A phenylalanine in a loop was the landmark of the binding site on this SMI1/KNR4 family protein from Gammaproteobacteria. Its ring lay beside a hydrophobic patch of isoleucine, tryptophan and leucine, while polar and acidic loops and the C-terminal tail completed the site. The binder was a 63-residue miniprotein that presented a helix and the edge of a sheet. Nothing here was measured: the structures were predicted, and every effect on binding was inferred from a model's assessment of the interface.

Target sequence: MNFEEFSKLIAEKKRSNPIWFQLEGDAPSSKEEIYQLEANIDAQLPDEYRQFVTKFGSGYFAFSAVYSPNPDSNFPLEKTNFNNQGIRKNYIIFSENGSGDHYGFQVSEKKCSSGVFFWDHELEEWHRTEYSNLFAFLASTALNNNE

Starting binder sequence: MREITKKELRKAQYYLDILLRLYAELNVTITDEYEYDKKKDRWKLVVIVEFENGEVEEYRFYL

Predicted complex (target, then binder):
């Protein structure tokens, strides 16, 4: 899913289910905040993550959360990854499911790929998900009434 | 049918807490229950939100 398709989906969901957006998230991030975050974690985040936090902000997002460049967030990406170094190795954690599991981007040569990976805390392994990027992940997990 | 696990219950509470916060400023009745999908061997959280006018929203989350 690309940024244009995702932006259209958000607009549609805000019309049809405005309640889903009642939780105020963090303000849209500046390029400087993203640059500083990437320097602190020593990795480039995916283009989709940068596009998302720049346009829509971070933190609470419908039925999900997107970890934030803002260190004062309820969901700070840098602090969360620092506190979970034992599991992150070659991954950057960007979301959760509330049961102790994590969602992350795989890192190679200090650059995240767009694909979404899942950490099952009981199996203690990372596995590739069906989500090709952040937008596909959020469309399925945040902007969907999981039938 | 297998028993719901502690992990599944934590995930259910996560979704229920989100819904409670989303509807906190509205006068609604919220009820929840668990439904087992035998074909997928998965539990679902089912949440019914009833508005004052009698309209109903239904949420289903795989756990």
């Amino acid at each position: 899913m690309n940024f244009e398709e995702f932006s259209k989906l958000i607009a549609e969901k805000k019309r049809s289910n405005p309640i889903w957006f009642q939780l105020e998230g963090d303000a849209p991030s500046s390029k400087e905040e993203i640059y500083q975050l990437e320097a602190n974690i020593d990795a480039q985040l995916p283009d989709e993550y940068r596009q998302f936090v720049t346009k829509f902000g971070s933190g609470y997002f419908a039925f999900s959360a997107v970890y934030s460049p803002n260190p004062d967030s309820n969901f700070p990406l840098e602090k969360t990854n620092f506190n979970n170094q034992g599991i992150r190795k070659n991954y950057i954690i960007f979301s959760e499911n509330g049961s102790g599991d994590h969602y992350g981007f795989q890192v190679s040569e200090k650059k995240c790929s767009s694909g979404v990976f899942f950490w099952d805390h009981e199996l203690e392994e990372w596995h590739r998900t069906e989500y090709s990027n952040l937008f596909a992940f959020l469309a399925s997990t945040a902007l969907n009434n999981n039938e | 049918m297998r028993e719901i696990t502690k992990k599944e219950l934590r995930k259910a509470q996560y979704y229920l807490d989100i819904l409670l916060r989303l509807y906190a400023e509205l006068n609604v009745t919220i009820t929840d229950e668990y439904e087992y999908d035998k074909k997928k061997d998965r539990w679902k959280l089912v949440v019914i939100v009833e508005f004052e006018n009698g309209e109903v929203e239904e949420y289903r989350f795989y756990l």

The landmark, the target's F63, was surrounded by I18, L19 and L22 of the binder's helix and Y59 and F61 of its third strand. All changes were made in the binder, and each mutant was built from and compared with the best design so far, called the reference.

K11Q altered a helix lysine that only grazed the target's N97 and S99. The change was computed to be unfavorable. Glutamine hydrogen-bonded to N97, but the binder's R10 lost its bond to the S99 backbone and Y14 left the target's E96. Those losses, or the removal of positive charge near an acidic region, may have outweighed the new bond.

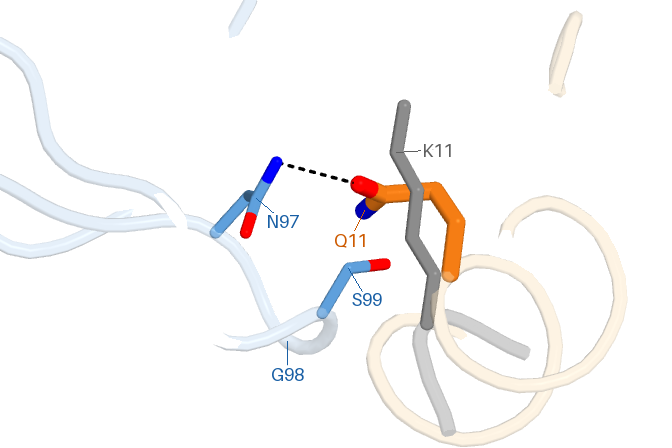
K11Q beside the target's N97, G98 and S99, with the old side chain gray, the new one orange and target residues blue. These views use one predicted model apiece and draw its polar contacts as dashes; some don't hold up in repeat predictions, and the text doesn't count them.

In L19E+R60V, the helix leucine had rested on the target's F63, and the strand arginine had paired its backbone with N146 and lain against E147. The pair was computed to be unfavorable. Glutamate still reached F63, though a carboxylate is a poor partner for an aromatic face, and valine barely met the tail. Either could have been responsible.

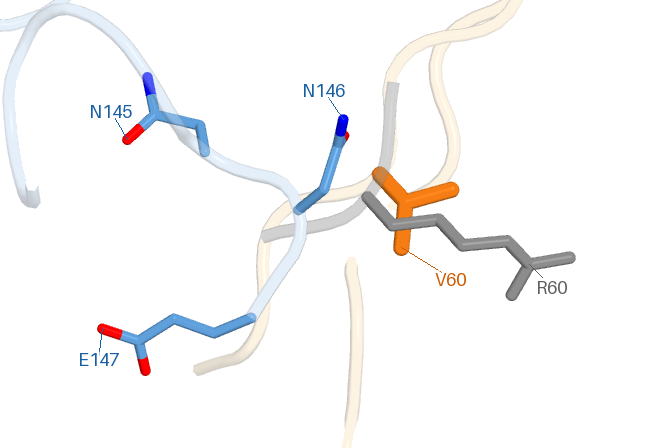
R60V with the target's N145, N146 and E147.

K7R+R10K exchanged basic residues in the helix. K7 had formed salt bridges with the target's D101 and D120, and R10 had hydrogen-bonded to H121 and the S99 backbone. This mutant was computed to be favorable and became the reference. R7 extended the salt bridges to E122, while K10 simply leaned on S99. Arginine's broad guanidinium group plausibly suited the cluster of carboxylates, although the changes were not tested apart.

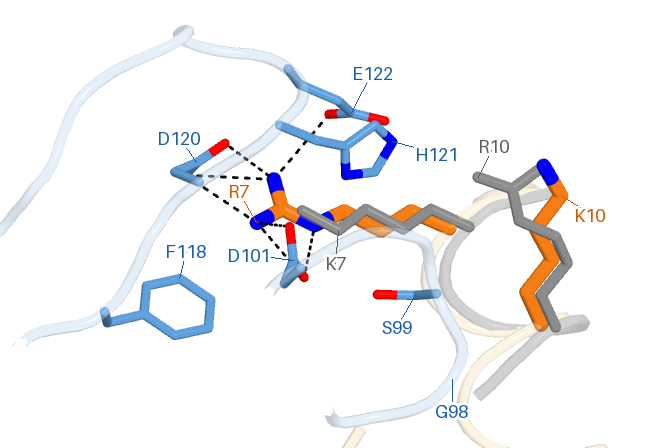
K7R+R10K among the target's G98, S99, D101, F118, D120, H121 and E122.

R21W+E58S replaced a helix arginine that contacted the target's L23 and hydrogen-bonded to its Y60, along with a strand glutamate that skimmed N145. The computed effect was neutral, and the reference stayed. Tryptophan lay against both L23 and Y60, and the backbone of S58 bonded to N145. Added nonpolar contact may have offset the lost hydrogen bond to Y60.

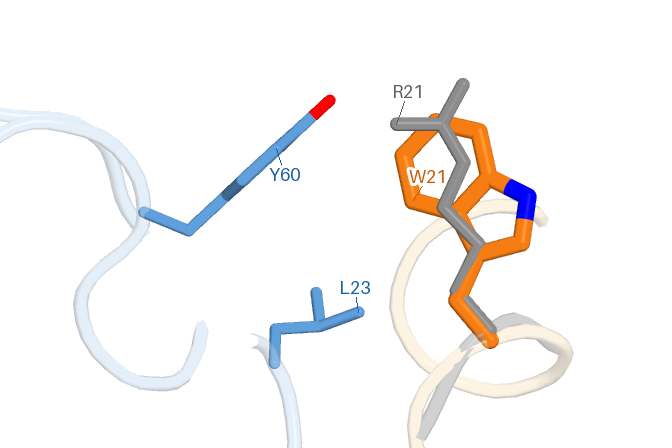
R21W with the target's L23 and Y60.

R7Q+Y59R removed both the arginine at the acidic cluster and a strand tyrosine that hydrogen-bonded to the target's W20 and nestled against W20, F63 and N145. It was computed to be strongly unfavorable. The binder could no longer be placed with confidence, so no new contacts could be assigned. Losing a charge at one patch and an aromatic ring at the other probably left too little to anchor it.

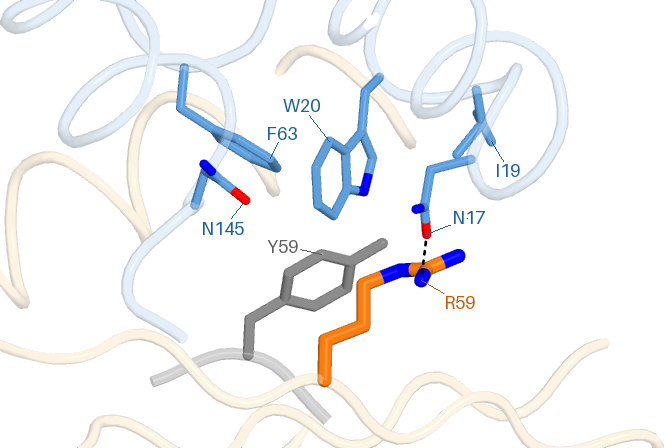
Y59R with the target's N17, I19, W20, F63 and N145.

L22E+E58S put a charge in place of the helix leucine that touched the target's I19, W20, L23 and F63, and again shortened the glutamate near N145. The combination was computed to be neutral and was not kept. The binder adopted a different pose, with E22 just brushing the target's Q22 and S58 making no lasting contact. The tie therefore did not show that the original hydrophobic seat could accept a charge.

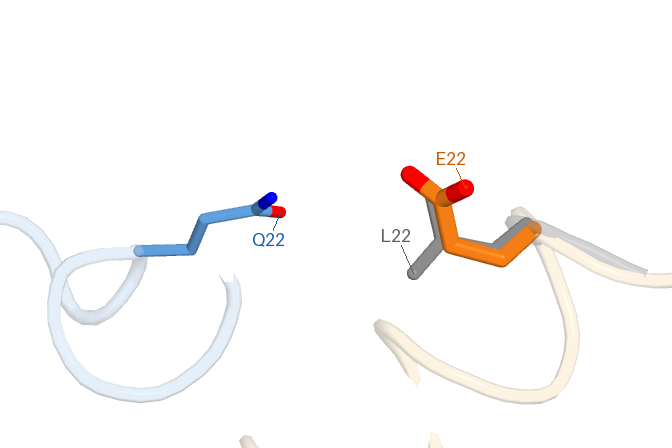
L22E near the target's Q22, with the old binder laid onto the new pose.

Y59W+R60K changed neighbors on the third strand: the tyrosine against the target's W20 and F63, and the arginine whose backbone now paired with N145. Together they were computed to be strongly unfavorable. Tryptophan kept the tyrosine's packing partners but not its hydrogen bond to W20, K60 lost the backbone pairing, and the binder's F51 left the target's I19. The larger ring may have displaced the strand, though the lysine could also have contributed.

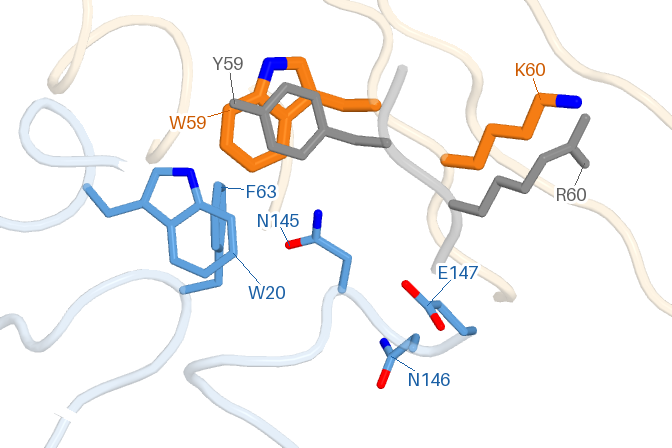
Y59W+R60K with the target's W20, F63, N145, N146 and E147.

F51Y+F61I altered phenylalanines of the sheet that rested on the target's I19 and F63, respectively. No appreciable difference was computed, and the reference stood. Y51 only grazed I19, and I61 had no persistent contact, suggesting that both original rings were peripheral to the interface.

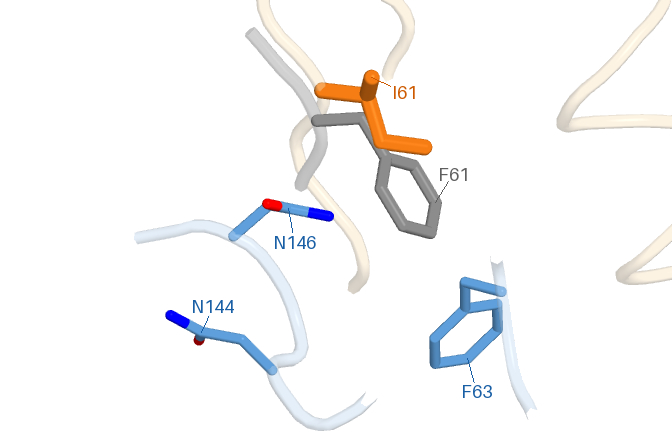
F61I with the target's F63, N144 and N146.

R7M+Y59H returned to the arginine bridging the target's D101, D120 and E122 and the tyrosine bonded to W20. This pairing was computed to be unfavorable. The pose shifted, M7 settled on the target's F118, and the binder's K10 took up a salt bridge with E122. Histidine retained the bond to W20 but lost F63 and N145. An uncharged side chain and a smaller ring apparently replaced only part of what had been there.

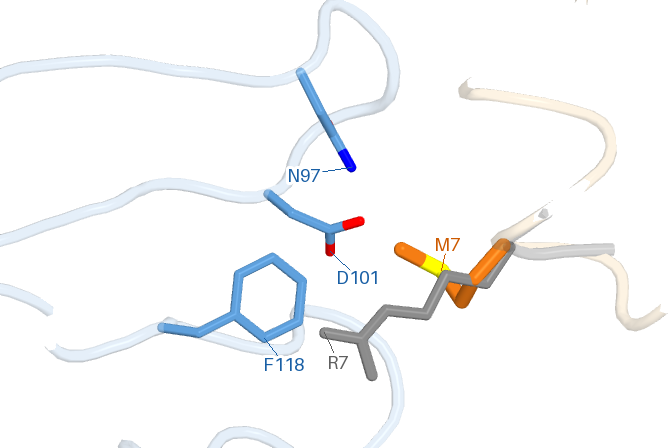
R7M with the target's N97, D101 and F118, the old binder laid onto the new pose.

K11Q was then made in the R7/K10 background, where the lysine lay against the target's N97. Once again it was computed to be unfavorable. Glutamine made only glancing contact with N97 and S99, and the binder's Y14 left E96 as before. The agreement between backgrounds suggested that lysine's charge or reach mattered here, even without a salt bridge.

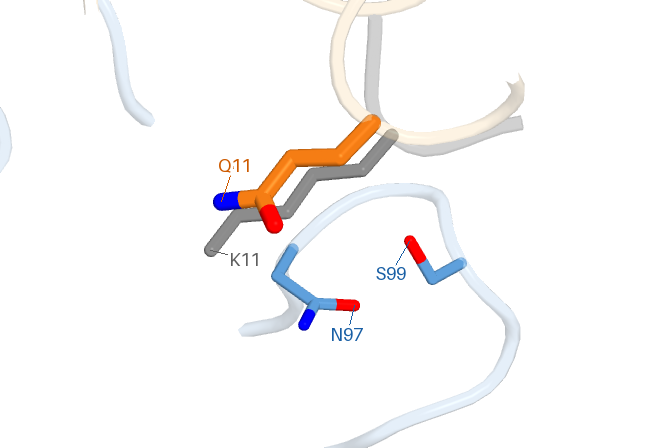
K11Q with the target's N97 and S99.

Y15K replaced a helix tyrosine that leaned on the target's F63. The change was computed to be favorable, and this mutant became the reference. Lysine hydrogen-bonded to the backbone of both F63 and T141, while the binder's K44 and R60 gained bonds to the E147 backbone. A flexible side chain ending in an ammonium group could reach backbone carbonyls, which probably served this spot better than another ring against F63.

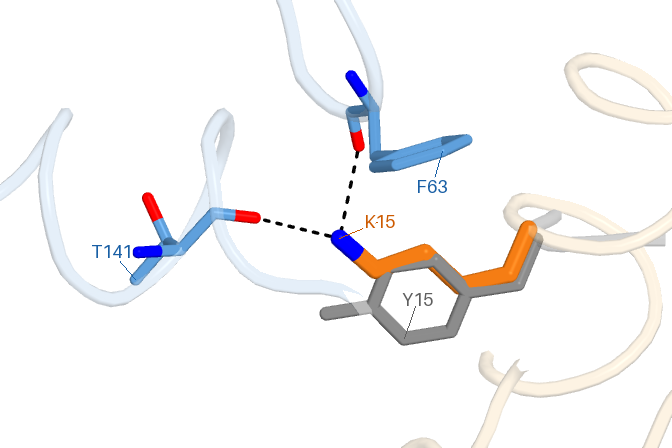
Y15K with the target's F63 and T141.

F61K placed a lysine on the third strand, where phenylalanine had touched the target's F63. It was computed to be unfavorable. K61 contacted F63, N145 and E147 and bonded to the N144 backbone, but the binder's K15 lost its bonds to F63 and T141, and K44 its bond to E147. The new charge may have repelled K15, gaining local contacts at the expense of more useful ones.

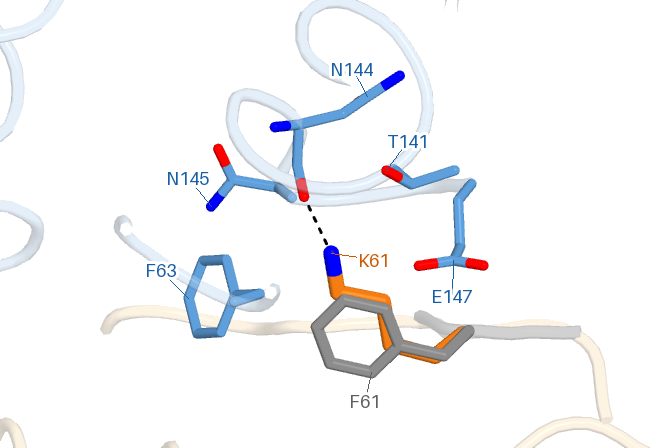
F61K with the target's F63, T141, N144, N145 and E147.

L22Y enlarged the leucine seated among the target's I19, W20, L23 and F63. Computed binding was essentially unchanged, so leucine stayed. Tyrosine kept those partners and hydrogen-bonded to the backbone of W20 and A62, while the binder's L26 lost the target's I19. The seat evidently had room for a ring, but the extra bonds brought no predicted return.

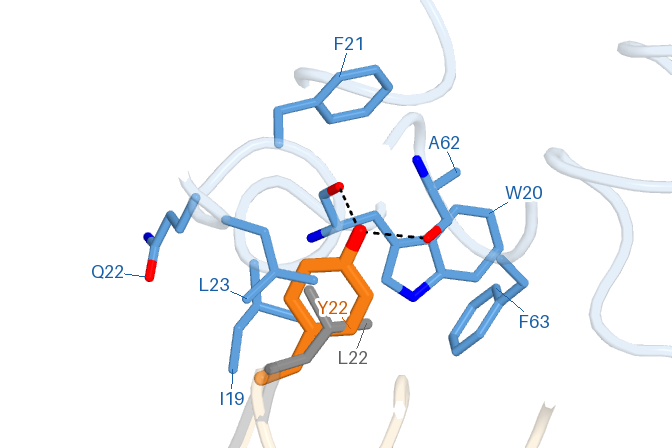
L22Y among the target's I19, W20, F21, Q22, L23, A62 and F63.

L19F+L26P changed the helix leucine on the target's F63 and a loop leucine on its I19. The result was computed to be strongly unfavorable. F19 still met F63, but proline made no stable contact, and the binder's K44, E58 and R60 lost hydrogen bonds to the tail. Added bulk might have pushed the sheet away, or proline might have distorted the end of the helix; the two effects could not be separated.

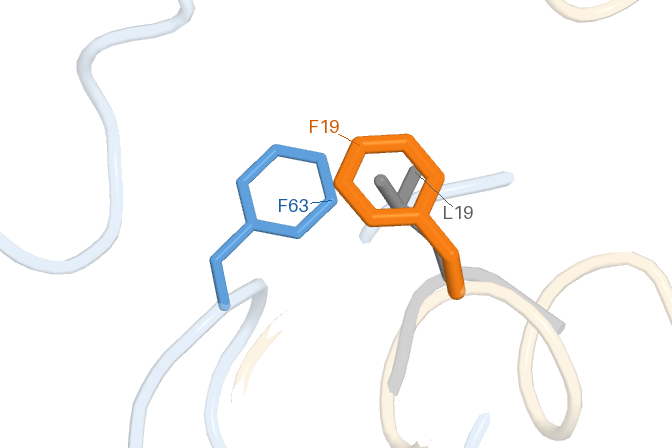
L19F beside the target's F63.

R7G+L22Y stripped away the side chain that bridged the acidic cluster and repeated the replacement of the leucine in the hydrophobic seat. This mutant was computed to be strongly unfavorable. Y22 made the same contacts as before, whereas G7 scarcely reached the target's S99. Since L22Y alone had been neutral, the loss pointed to glycine, which abolished the salt bridges and may also have loosened the helix.

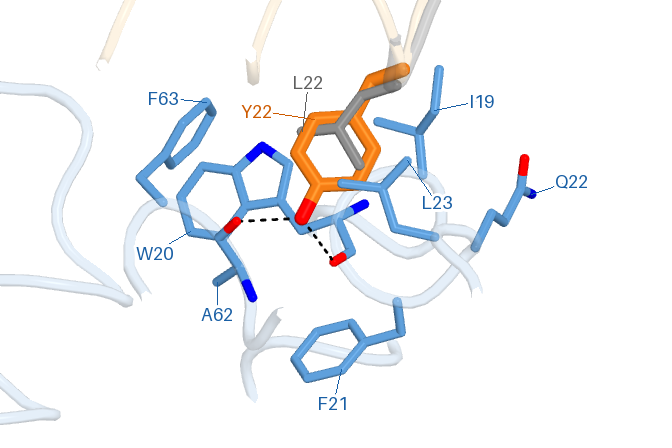
L22Y, in the mutant also carrying R7G, with the target's I19, W20, F21, Q22, L23, A62 and F63.

In E58L+F61Y, the glutamate had bonded through its backbone to the target's N145, and the phenylalanine had rested on F63. The pair was computed to be neutral and was set aside. L58 preserved the bond, which needed no particular side chain. Y61 traded F63 for N145, E147 and a hydrogen bond to the N144 backbone. Unlike lysine, it reached the tail without adding charge, and K15 kept its bonds.

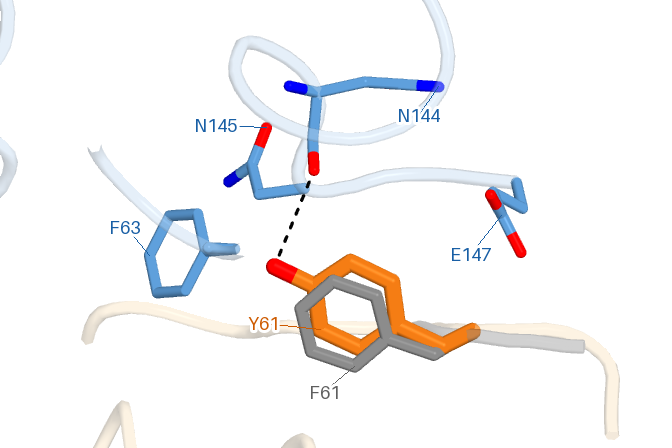
F61Y with the target's F63, N144, N145 and E147.

E57D shortened a strand glutamate at the fringe of the target's N17 and N145. Its computed effect was negligible, leaving the reference in place. Aspartate merely grazed the target's I19, as might be expected at a position with little part in the interface.

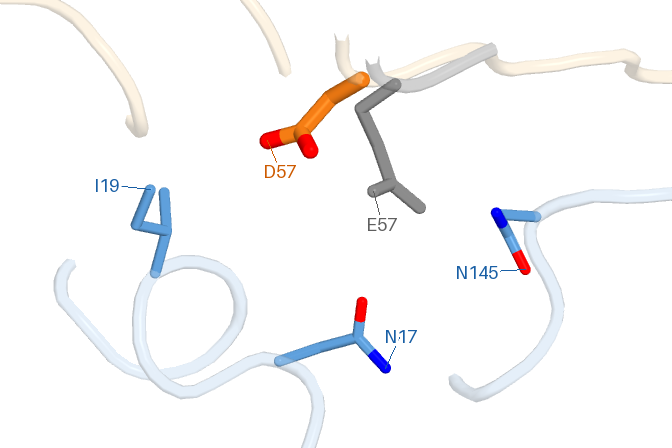
E57D with the target's N17, I19 and N145.

R7F substituted an aromatic ring for the arginine that engaged the target's D101, D120, H121 and E122. On its own, this change was computed to be unfavorable. Phenylalanine kept contact with H121 but formed no salt bridges, indicating that bulk could not stand in for positive charge.

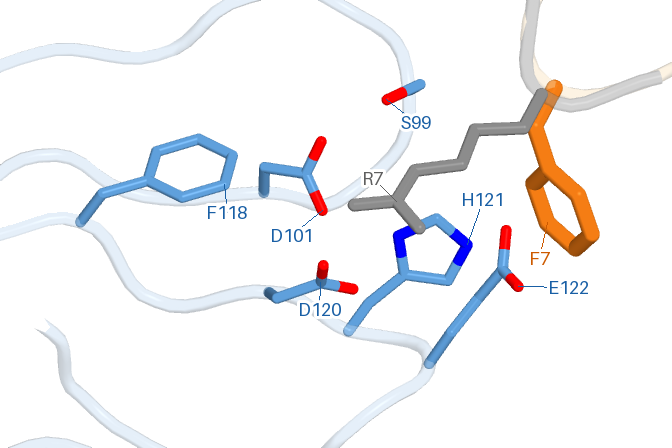
R7F with the target's S99, D101, F118, D120, H121 and E122.

The best design overall carried K7R+R10K+Y15K. It was computed to be much more favorable than the starting binder, and its interface was predicted with confidence.

Final binder sequence: MREITKRELKKAQYKLDILLRLYAELNVTITDEYEYDKKKDRWKLVVIVEFENGEVEEYRFYL

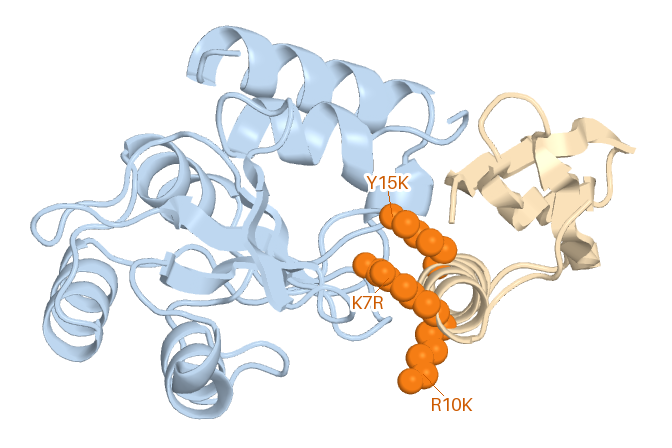
The final complex, with the target pale blue, the binder pale orange and the side chains that differ from the start as orange spheres.

The predictions favored a binder that joined positive charge to hydrophobic packing. Binder position 7 called for a basic side chain against the target's D101, D120 and E122, with arginine, accompanied by K10, doing best; every mutant with an uncharged residue there fared worse. Lysine was preferred to glutamine at 11, beside the target's N97 and S99, and to tyrosine at 15, where it reached the backbone of F63 and T141.

Around the target's F63 and W20, the predictions supported keeping the binder's L19 and Y59, along with L26 on the target's I19 and R60 paired with the tail, although all of these were varied only in double mutants. Position 22 accepted leucine or tyrosine in the same pose, while changes at 21, 51, 57 and 58 made little difference. Position 61 tolerated uncharged residues, but lysine was disfavored. Above all, the predictions argued against removing the charge at 7 and against adding contacts that displaced existing hydrogen bonds to the target's backbone.